The target was the actinorhodin polyketide synthase acyl carrier protein from Catellatospora.

Target sequence: MSTMSEFTIEDVRRVLRDVAGASSVDLDGDISQTSFADLGYDSLALLETTARLQRDLSIKLPDDAVLAIRTPAQLIDLVGTARSVRS

Starting antibody Fv: VH: EVQLVQSGAELKKPGESLKISCKASGYINLVVWMVWVRQMPGEGLEWMGSIYVVLSVTRYSLSFEGRVTFSVDKSTTTAYLQWSSLKVSDSAIYYCARKEDYLRKDSALDPWGQGTLVTVSS VL: DIVMTQSPSSLSASVGDRVTITCRASQSISNKLNWYQQKPGKAPKVLIYAASSRQSGIPSRFSGSGSGSHFTLTISSLQPEDFATYYCQEYSSKDSITFGQGTKVEIK

Predicted structure:
């Protein structure tokens, strides 16, 4: 994926598969509305995921945004919107 | 459960500035869009634009870009709609509403604020 | 962008009548359509989302159907409390929202 292409559910799957502490949960289904907790990812794994995304995509996410996301759909919207306002 | 409470009715003269508010209370998630909707007397609902609360990113409809300003105070979860110079044609009811991310299957505008009546007359 | 056209603009009907309101999009919006009810002096309330899914608490006499560019809202047996204006609204893009012009339903 280029850094200028849309951030998608498949990108979320990729990052979640890479994050330490993730369980063997089937990520190939419709996970967009399933909470990260129900996917087996605790708050530490989510903090690692968002920190990695900020570095890899050269975006900044406010701490309160990182603490507020619950689902892949929210993460996609947050990341996509944050990328749309970069200069 | 989230509630949106809007500021009270306004009586203004042409040329005056105005800032009206929409405060979210209850369980608050900042990863939402706050939407502004105008309803002129006897007319339908008209989307003015939206603001993504957590990032303060704005999207204006073409009809309203340059004519109003949206802002948000995340610490109080309050969205604002602002005019620098009101016209008589701005007389209307103004609603705020919440929209969760657009990828949700059930992405309706819910809840809505109660509306703010703005009357601009000489 | 997308134009949403409702018909009829208004109608009069008796209690117990079946009422159908249509909404047409100028391009395909899949099932990304909501229906709202607005009573005089009140904020709109969502009835139907995703074209056909009834919002929690909405009576079963309200139903939605359609996909693509043609959608209907049906009230199977009109009640006195259904006097209101009904709006469709598309959400096919995160960058914009479009409402239909509304349909006023008056009870005879």
């Amino acid at each position: 994926m280029s850094t200028m292409s849309e951030f998608t559910i498949e990108d979320v799957r990729r990052v979640l598969r890479d994050v330490a502490g993730a369980s063997s949960v089937d990520l190939d289904g419709d996970i967009s509305q399933t909470s990260f907790a129900d996917l087996g990812y605790d708050s530490l794994a989510l903090l690692e995921t968002t920190a990695r995304l900020q570095r890899d995509l050269s975006i900044k996410l406010p701490d309160d945004a990182v603490l507020a996301i619950r689902t892949p759909a929210q993460l996609i919207d947050l990341v996509g919107t944050a990328r749309s306002v970069r200069s | 459960e989230v509630q949106l409470v809007q500021s009270g009715a306004e009586l203004k003269k042409p040329g005056e500035s105005l800032k009206i508010s929409c405060k979210a209370s209850g369980y608050i998630n900042l990863v939402v869009w706050m939407v502004w909707v105008r309803q002129m007397p006897g007319e339908g609902l008209e989307w003015m634009g939206s603001i993504y609360v957590v990032l303060s990113v704005t999207r204006y409809s073409l009809s309203f870009e340059g004519r109003v300003t949206f802002s948000v105070d995340k610490s109080t979860t309050t969205a604002y709609l602002q005019w620098s110079s009101l016209k008589v044609s701005d007389s209307a009811i103004y609603y705020c509403a919440r929209k969760e991310d657009y990828l949700r299957k059930d992405s309706a505008l819910d809840p809505w604020g109660q509306g703010t009546l703005v009357t601009v007359s000489s | 962008d997308i134009v949403m056209t409702q018909s009829p603009s208004s109608l009069s009907a008796s209690v117990g009548d079946r009422v159908t309101i249509t909404c047409r999009a100028s391009q395909s919006i899949s099932n990304k359509l909501n229906w709202y009810q607005q009573k005089p002096g009140k904020a709109p309330k969502v009835l139907i989302y995703a074209a056909s899914s009834r919002q929690s608490g909405i009576p079963s006499r309200f139903s939605g159907s359609g996909s693509g560019s043609h959608f209907t809202l049906t009230i199977s047996s009109l009640q006195p409390e259904d006097f209101a204006t009904y709006y469709c609204q598309e959400y096919s893009s995160k960058d914009s929202i479009t409402f239909g012009q509304g349909t006023k339903v008056e009870i005879k």

All structures and effects on binding were computational predictions, not measurements.

The first mutant, L:S93N + L:K94P, was predicted to underperform its parent, the best design up to that point. (H: and L: mark the antibody's heavy and light chains, target residues have no prefix, and each chain is numbered sequentially.) In CDR-L3, L:S93 had made no persistent contact, and L:K94 had only grazed G80 and T81. The mutant could not be placed reliably on the target. Such sparse contacts explained little, although proline may have distorted the loop.

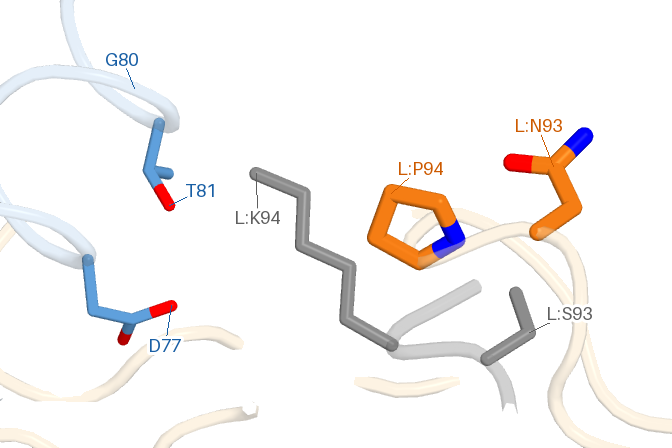
L:S93N + L:K94P near D77, G80 and T81, with old side chains in gray, new ones in orange and target residues in blue. These views use one predicted model apiece and draw its polar contacts as dashes; the text counts only contacts that most of the models share.

For H:Y52A + H:R104Q, the computed outcome was negative for binding. H:Y52 in CDR-H2 had lain against D77, L78 and T81 and hydrogen-bonded to the L78 backbone, while H:R104 in CDR-H3 had hydrogen-bonded to Q33. No dependable binding mode emerged. Alanine probably left a gap where the ring had been, but the two substitutions were not tested separately.

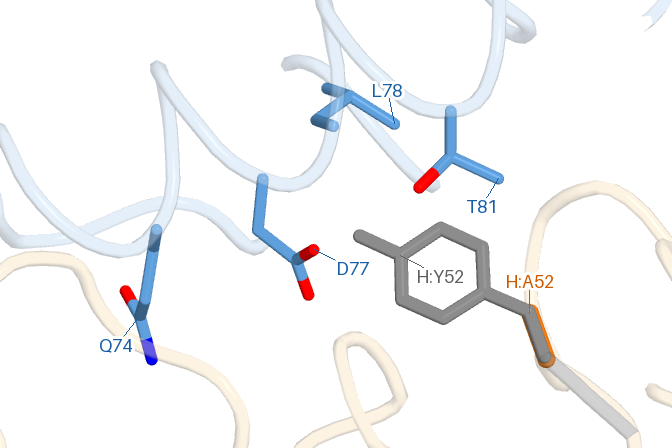
H:Y52A beside Q74, D77, L78 and T81, with the mutant superposed on the parent's pose.

According to the model, H:V54S + H:D101Q probably impaired recognition of the target. H:V54 in CDR-H2 had rested on A65, and H:D101 in CDR-H3 against D77, but the mutant's placement was uncertain. A polar serine may have been a poor partner for the methyl group of A65, or glutamine may have been too long to fit beside D77.

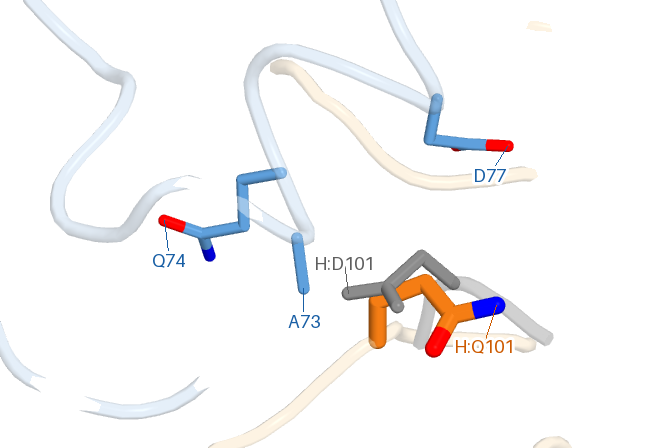
H:D101Q with A73, Q74 and D77.

With H:L55W, the complex was expected to be less stable. The CDR-H2 leucine had nestled among P62, L78, T81 and A82, a largely nonpolar patch, and the mutant found no well-defined position. Since tryptophan is also hydrophobic, the likely difficulty was its bulky, rigid ring. The starting design remained the parent.

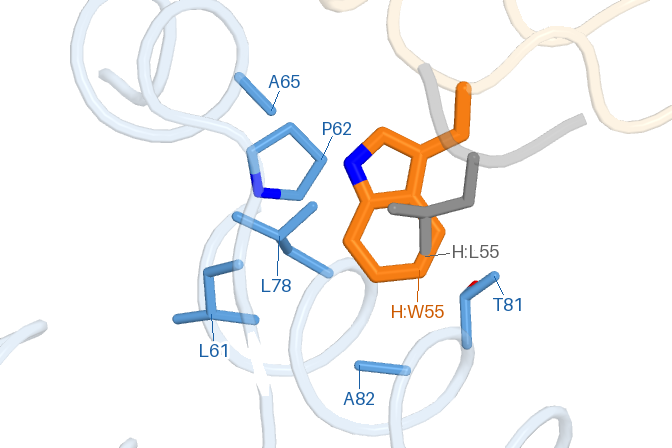
H:L55W among L61, P62, A65, L78, T81 and A82.

The H:L30M + H:Y52F + H:L103R substitutions enhanced predicted affinity and were carried forward. H:F52 kept the ring's packing against D77, L78 and T81 while giving up the hydrogen bond to the L78 backbone. In CDR-H1, H:M30 brushed D64, as leucine had, and also A68. In CDR-H3, H:R103 exchanged leucine's packing against I76 for a glancing contact with Q33. These contacts did not account for the gain, though added positive charge may have suited this acidic target.

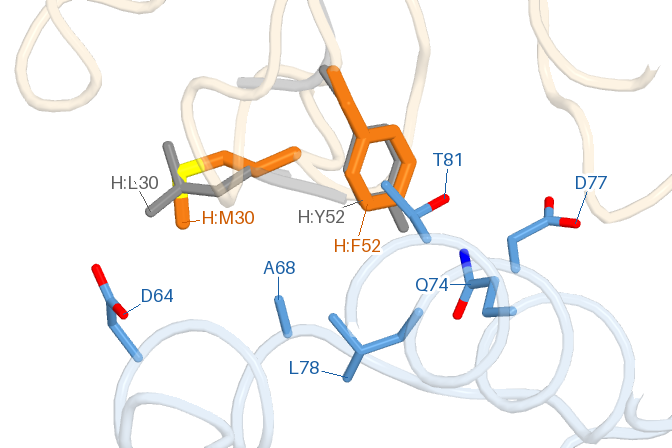
H:L30M + H:Y52F with D64, A68, Q74, D77, L78 and T81.

The H:D101N mutant outperformed the parent in the prediction and replaced it. Aspartate had pressed its negative charge close to that of D77, whereas asparagine formed a hydrogen bond with the same residue. The amide is nearly the same size as the carboxylate but is neutral and can donate hydrogen bonds, so this single substitution most likely turned a repulsion into an attraction.

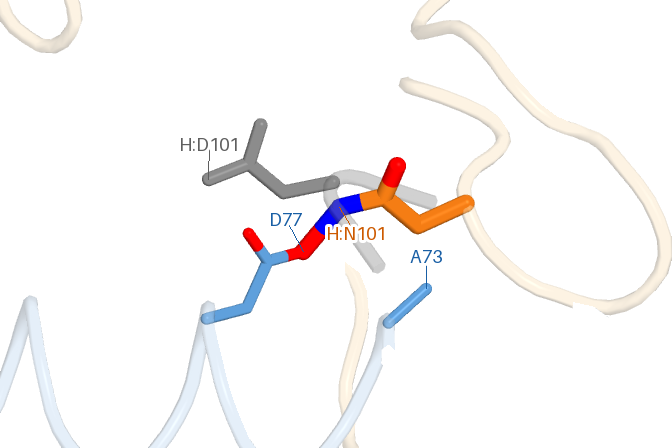
H:D101N near A73 and D77, with the earlier binder superposed on the mutant's pose.

The computed effect of H:W33Y on binding was strongly negative. The CDR-H1 tryptophan had leaned on T81, and with tyrosine the model could not settle on a binding mode. An aromatic ring alone was apparently insufficient here, perhaps because the site needed the broader indole or its NH donor.

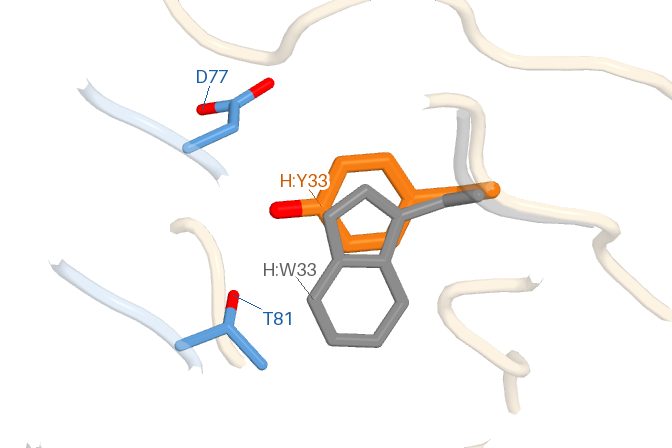
H:W33Y beside D77 and T81.

As modelled, H:M30F + H:R59L probably impaired recognition severely. H:M30 had only skimmed D64, while H:R59 in CDR-H2 had made a hydrogen bond to S84 that a leucine side chain cannot form. The mutant's interface was unresolved. Loss of that bond, loss of positive charge or crowding by the new phenyl ring could each have contributed.

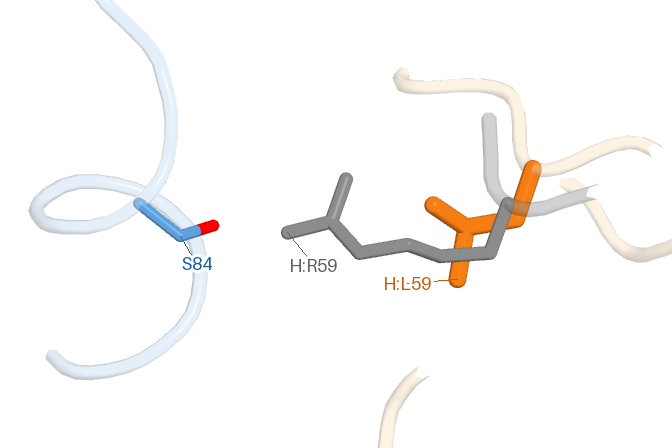
H:R59L next to S84.

Once the binder acquired H:I28T + L:D95W, the complex was predicted to be more stable, and both substitutions were kept. In CDR-L3, L:D95 had made no lasting contact, whereas tryptophan lay against T81 and S84, about a helical turn apart. Neither H:I28 nor H:T28 in CDR-H1 engaged the target consistently. The new packing, perhaps helped by removal of a negative charge, was the likelier source of the gain, although this mutant did not isolate it.

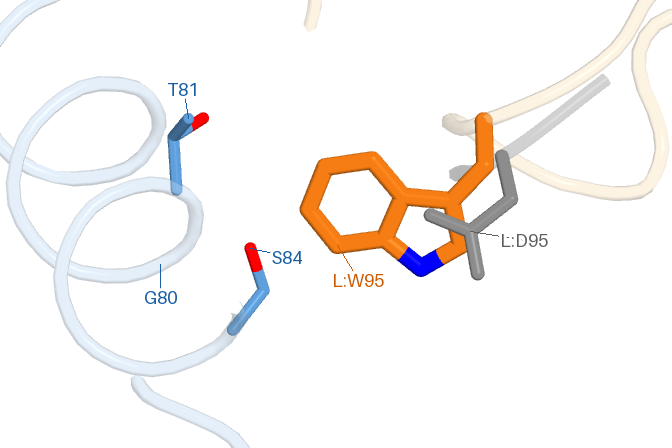
L:D95W with G80, T81 and S84.

The H:V54M + L:W95A substitutions greatly reduced predicted affinity. H:M54 retained valine's contact with A65 and extended to D64, but L:A95 no longer reached T81 or S84. Elsewhere, H:V31 lost its packing against A68. Removal of the indole was a plausible cause, though the longer methionine may also have disturbed the neighbouring CDR-H1.

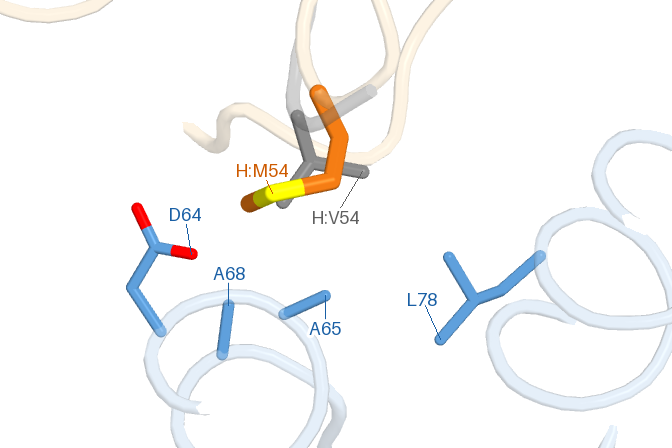
H:V54M among D64, A65, A68 and L78.

When H:T28W + H:L55H + H:R103S was assessed, the modelled binder fell far short of the parent. H:T28 had held no regular contact, H:L55 had filled the patch around P62 and L78, and H:R103 had by then come to pack against and hydrogen-bond with Q33. No credible arrangement of the complex was obtained. Histidine may have been too polar for the leucine's site and serine too short to reach Q33, but the loss could not be assigned to any one substitution.

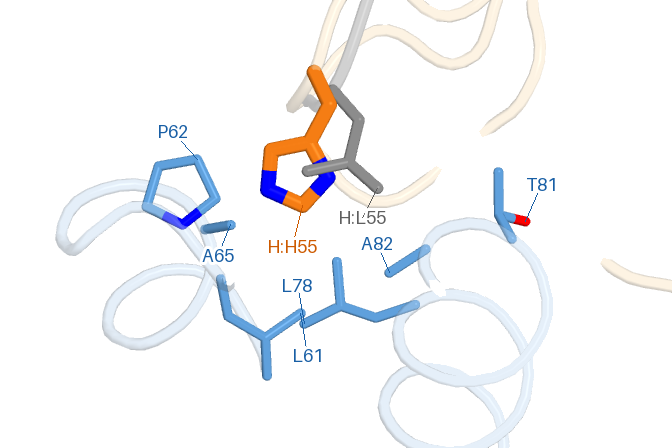
H:L55H among L61, P62, A65, L78, T81 and A82, with the mutant superposed on the parent's pose.

Computed against the parent, H:F52Y + H:R103L was negative for binding. Both substitutions restored starting residues: H:Y52 regained its hydrogen bond to the L78 backbone, and H:L103 packed against A73 and I76 in place of arginine's bond to Q33. However, H:N101 lost its hydrogen bond to D77, and H:Y102 its contact with I76. The recovered interactions may therefore have come at the expense of the wider fit of CDR-H3.

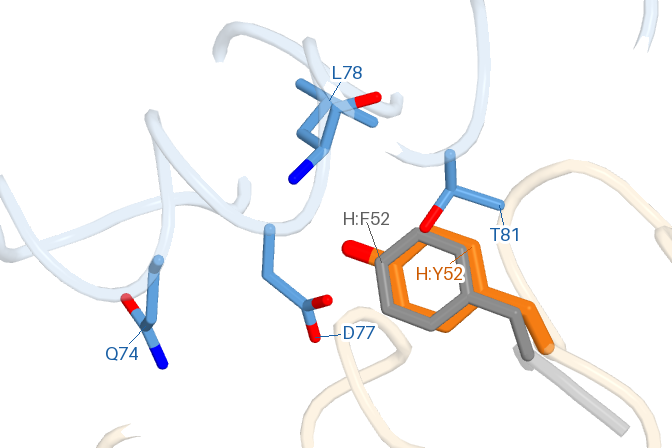
H:F52Y beside Q74, D77, L78 and T81.

The model indicated that H:V31I + L:S93N probably enhanced recognition, and this mutant became the parent. In CDR-H1, H:I31 met A68, I69 and Q74 just as valine had, and L:N93, like serine, formed no sustained contact. The unchanged partners left the gain unexplained, although isoleucine's extra carbon may have filled the same site more snugly. The tolerance of L:N93 here also cast suspicion on the proline in the first mutant.

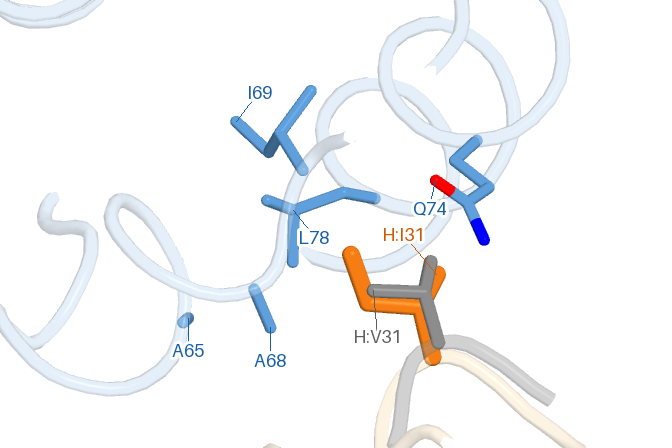
H:V31I with A65, A68, I69, Q74 and L78.

With H:L55M + H:N101W + H:Y102M, the complex was expected to be much less stable. In the parent, H:L55 had occupied its nonpolar patch, H:N101 had hydrogen-bonded to D77, and H:Y102 had rested against A73. The mutant could not be positioned with any certainty. Tryptophan may have been too large for the space beside D77, and flexible methionines may have reproduced neither leucine's branched shape nor tyrosine's flat face.

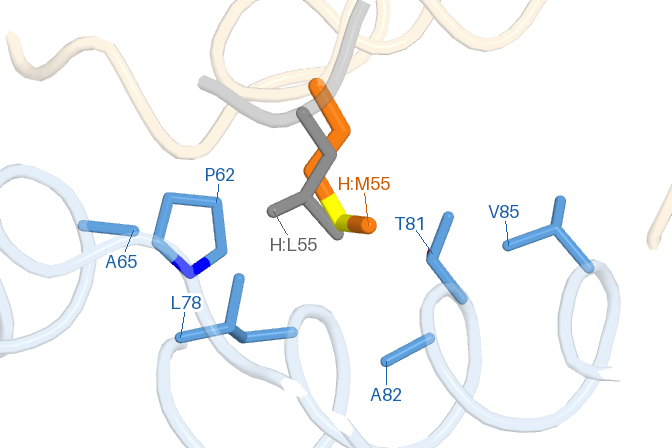
H:L55M among P62, A65, L78, T81, A82 and V85.

The H:N29F + H:I31L substitutions sharply reduced computed affinity. H:N29 in CDR-H1 had hydrogen-bonded to the A68 backbone, whereas phenylalanine found no stable partner. H:L31 still touched A68, I69 and Q74, but H:F52 lost its contact with D77. The missing hydrogen bond offered the simplest explanation, though leucine's different branching may also have shifted the interface.

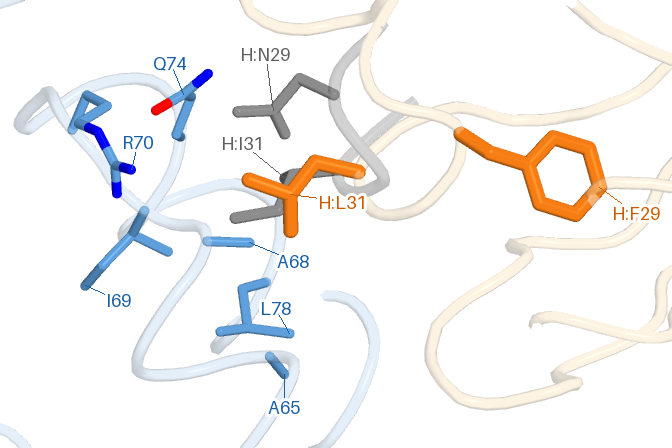
H:N29F + H:I31L with A65, A68, I69, R70, Q74 and L78.

The L:W95T mutant was predicted to underperform the parent by a wide margin. Tryptophan had covered T81 and S84, and with threonine no convincing binding mode remained. This single substitution isolated the importance of L:W95 and, in agreement with the earlier alanine-containing mutant, suggested that a small side chain could not span the distance to the target helix.

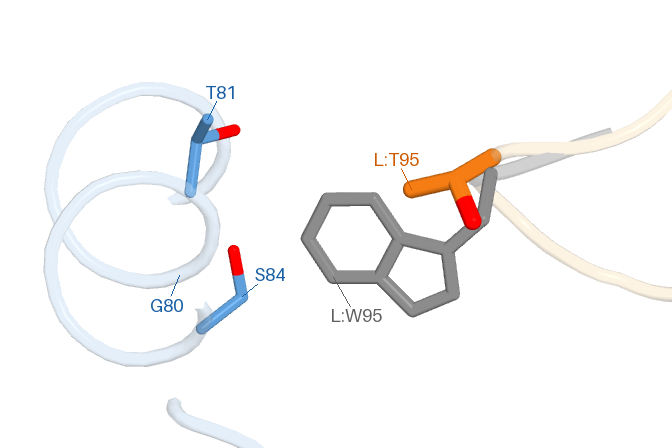
L:W95T near G80, T81 and S84, with the mutant superposed on the parent's pose.

The best design overall carried H:I28T + H:L30M + H:V31I + H:Y52F + H:D101N + H:L103R + L:S93N + L:D95W. It was predicted to bind far better than the starting antibody, and its interface was modelled with confidence.

Final sequence: VH: EVQLVQSGAELKKPGESLKISCKASGYTNMIVWMVWVRQMPGEGLEWMGSIFVVLSVTRYSLSFEGRVTFSVDKSTTTAYLQWSSLKVSDSAIYYCARKENYRRKDSALDPWGQGTLVTVSS VL: DIVMTQSPSSLSASVGDRVTITCRASQSISNKLNWYQQKPGKAPKVLIYAASSRQSGIPSRFSGSGSGSHFTLTISSLQPEDFATYYCQEYSNKWSITFGQGTKVEIK

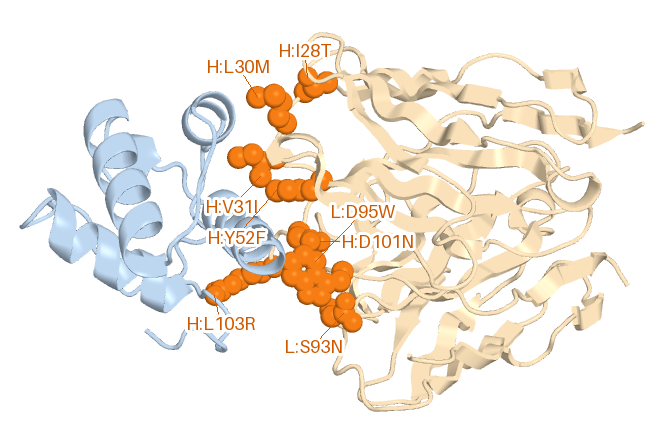
The whole final complex, with the target in pale blue, the binder in pale orange and side chains that differ from the start as orange spheres.

Taken together, the predictions favored aromatic cover of the target helix around T81, supplied by H:W33, H:F52 and L:W95, with single substitutions supporting both tryptophans. Alongside these, they favored branched aliphatic residues of modest size: H:L55 among P62, L78, T81 and A82, H:I31 against A68, I69 and Q74, and H:V54 on A65. H:M30 on D64, H:Y102 on A73 and the unvaried H:V57 on T81 and V85 completed the packing.

For the target's acidic residues, the predictions favored hydrogen-bond donors or positive charges. D77 accepted hydrogen bonds from H:N101 and H:W33 and formed a salt bridge with L:K94, while D64 paired with the framework residue H:K74. A further small amide, H:N29, held the A68 backbone.

The predictions argued most directly against a negative charge beside D77, tryptophan in place of H:L55, and smaller residues in place of H:W33 or L:W95. Less certainly, because the substitutions came in combination, they disfavored removing the ring of H:F52, replacing L:K94 with proline, and exchanging the amides H:N29 and H:N101 for bulky aromatic side chains.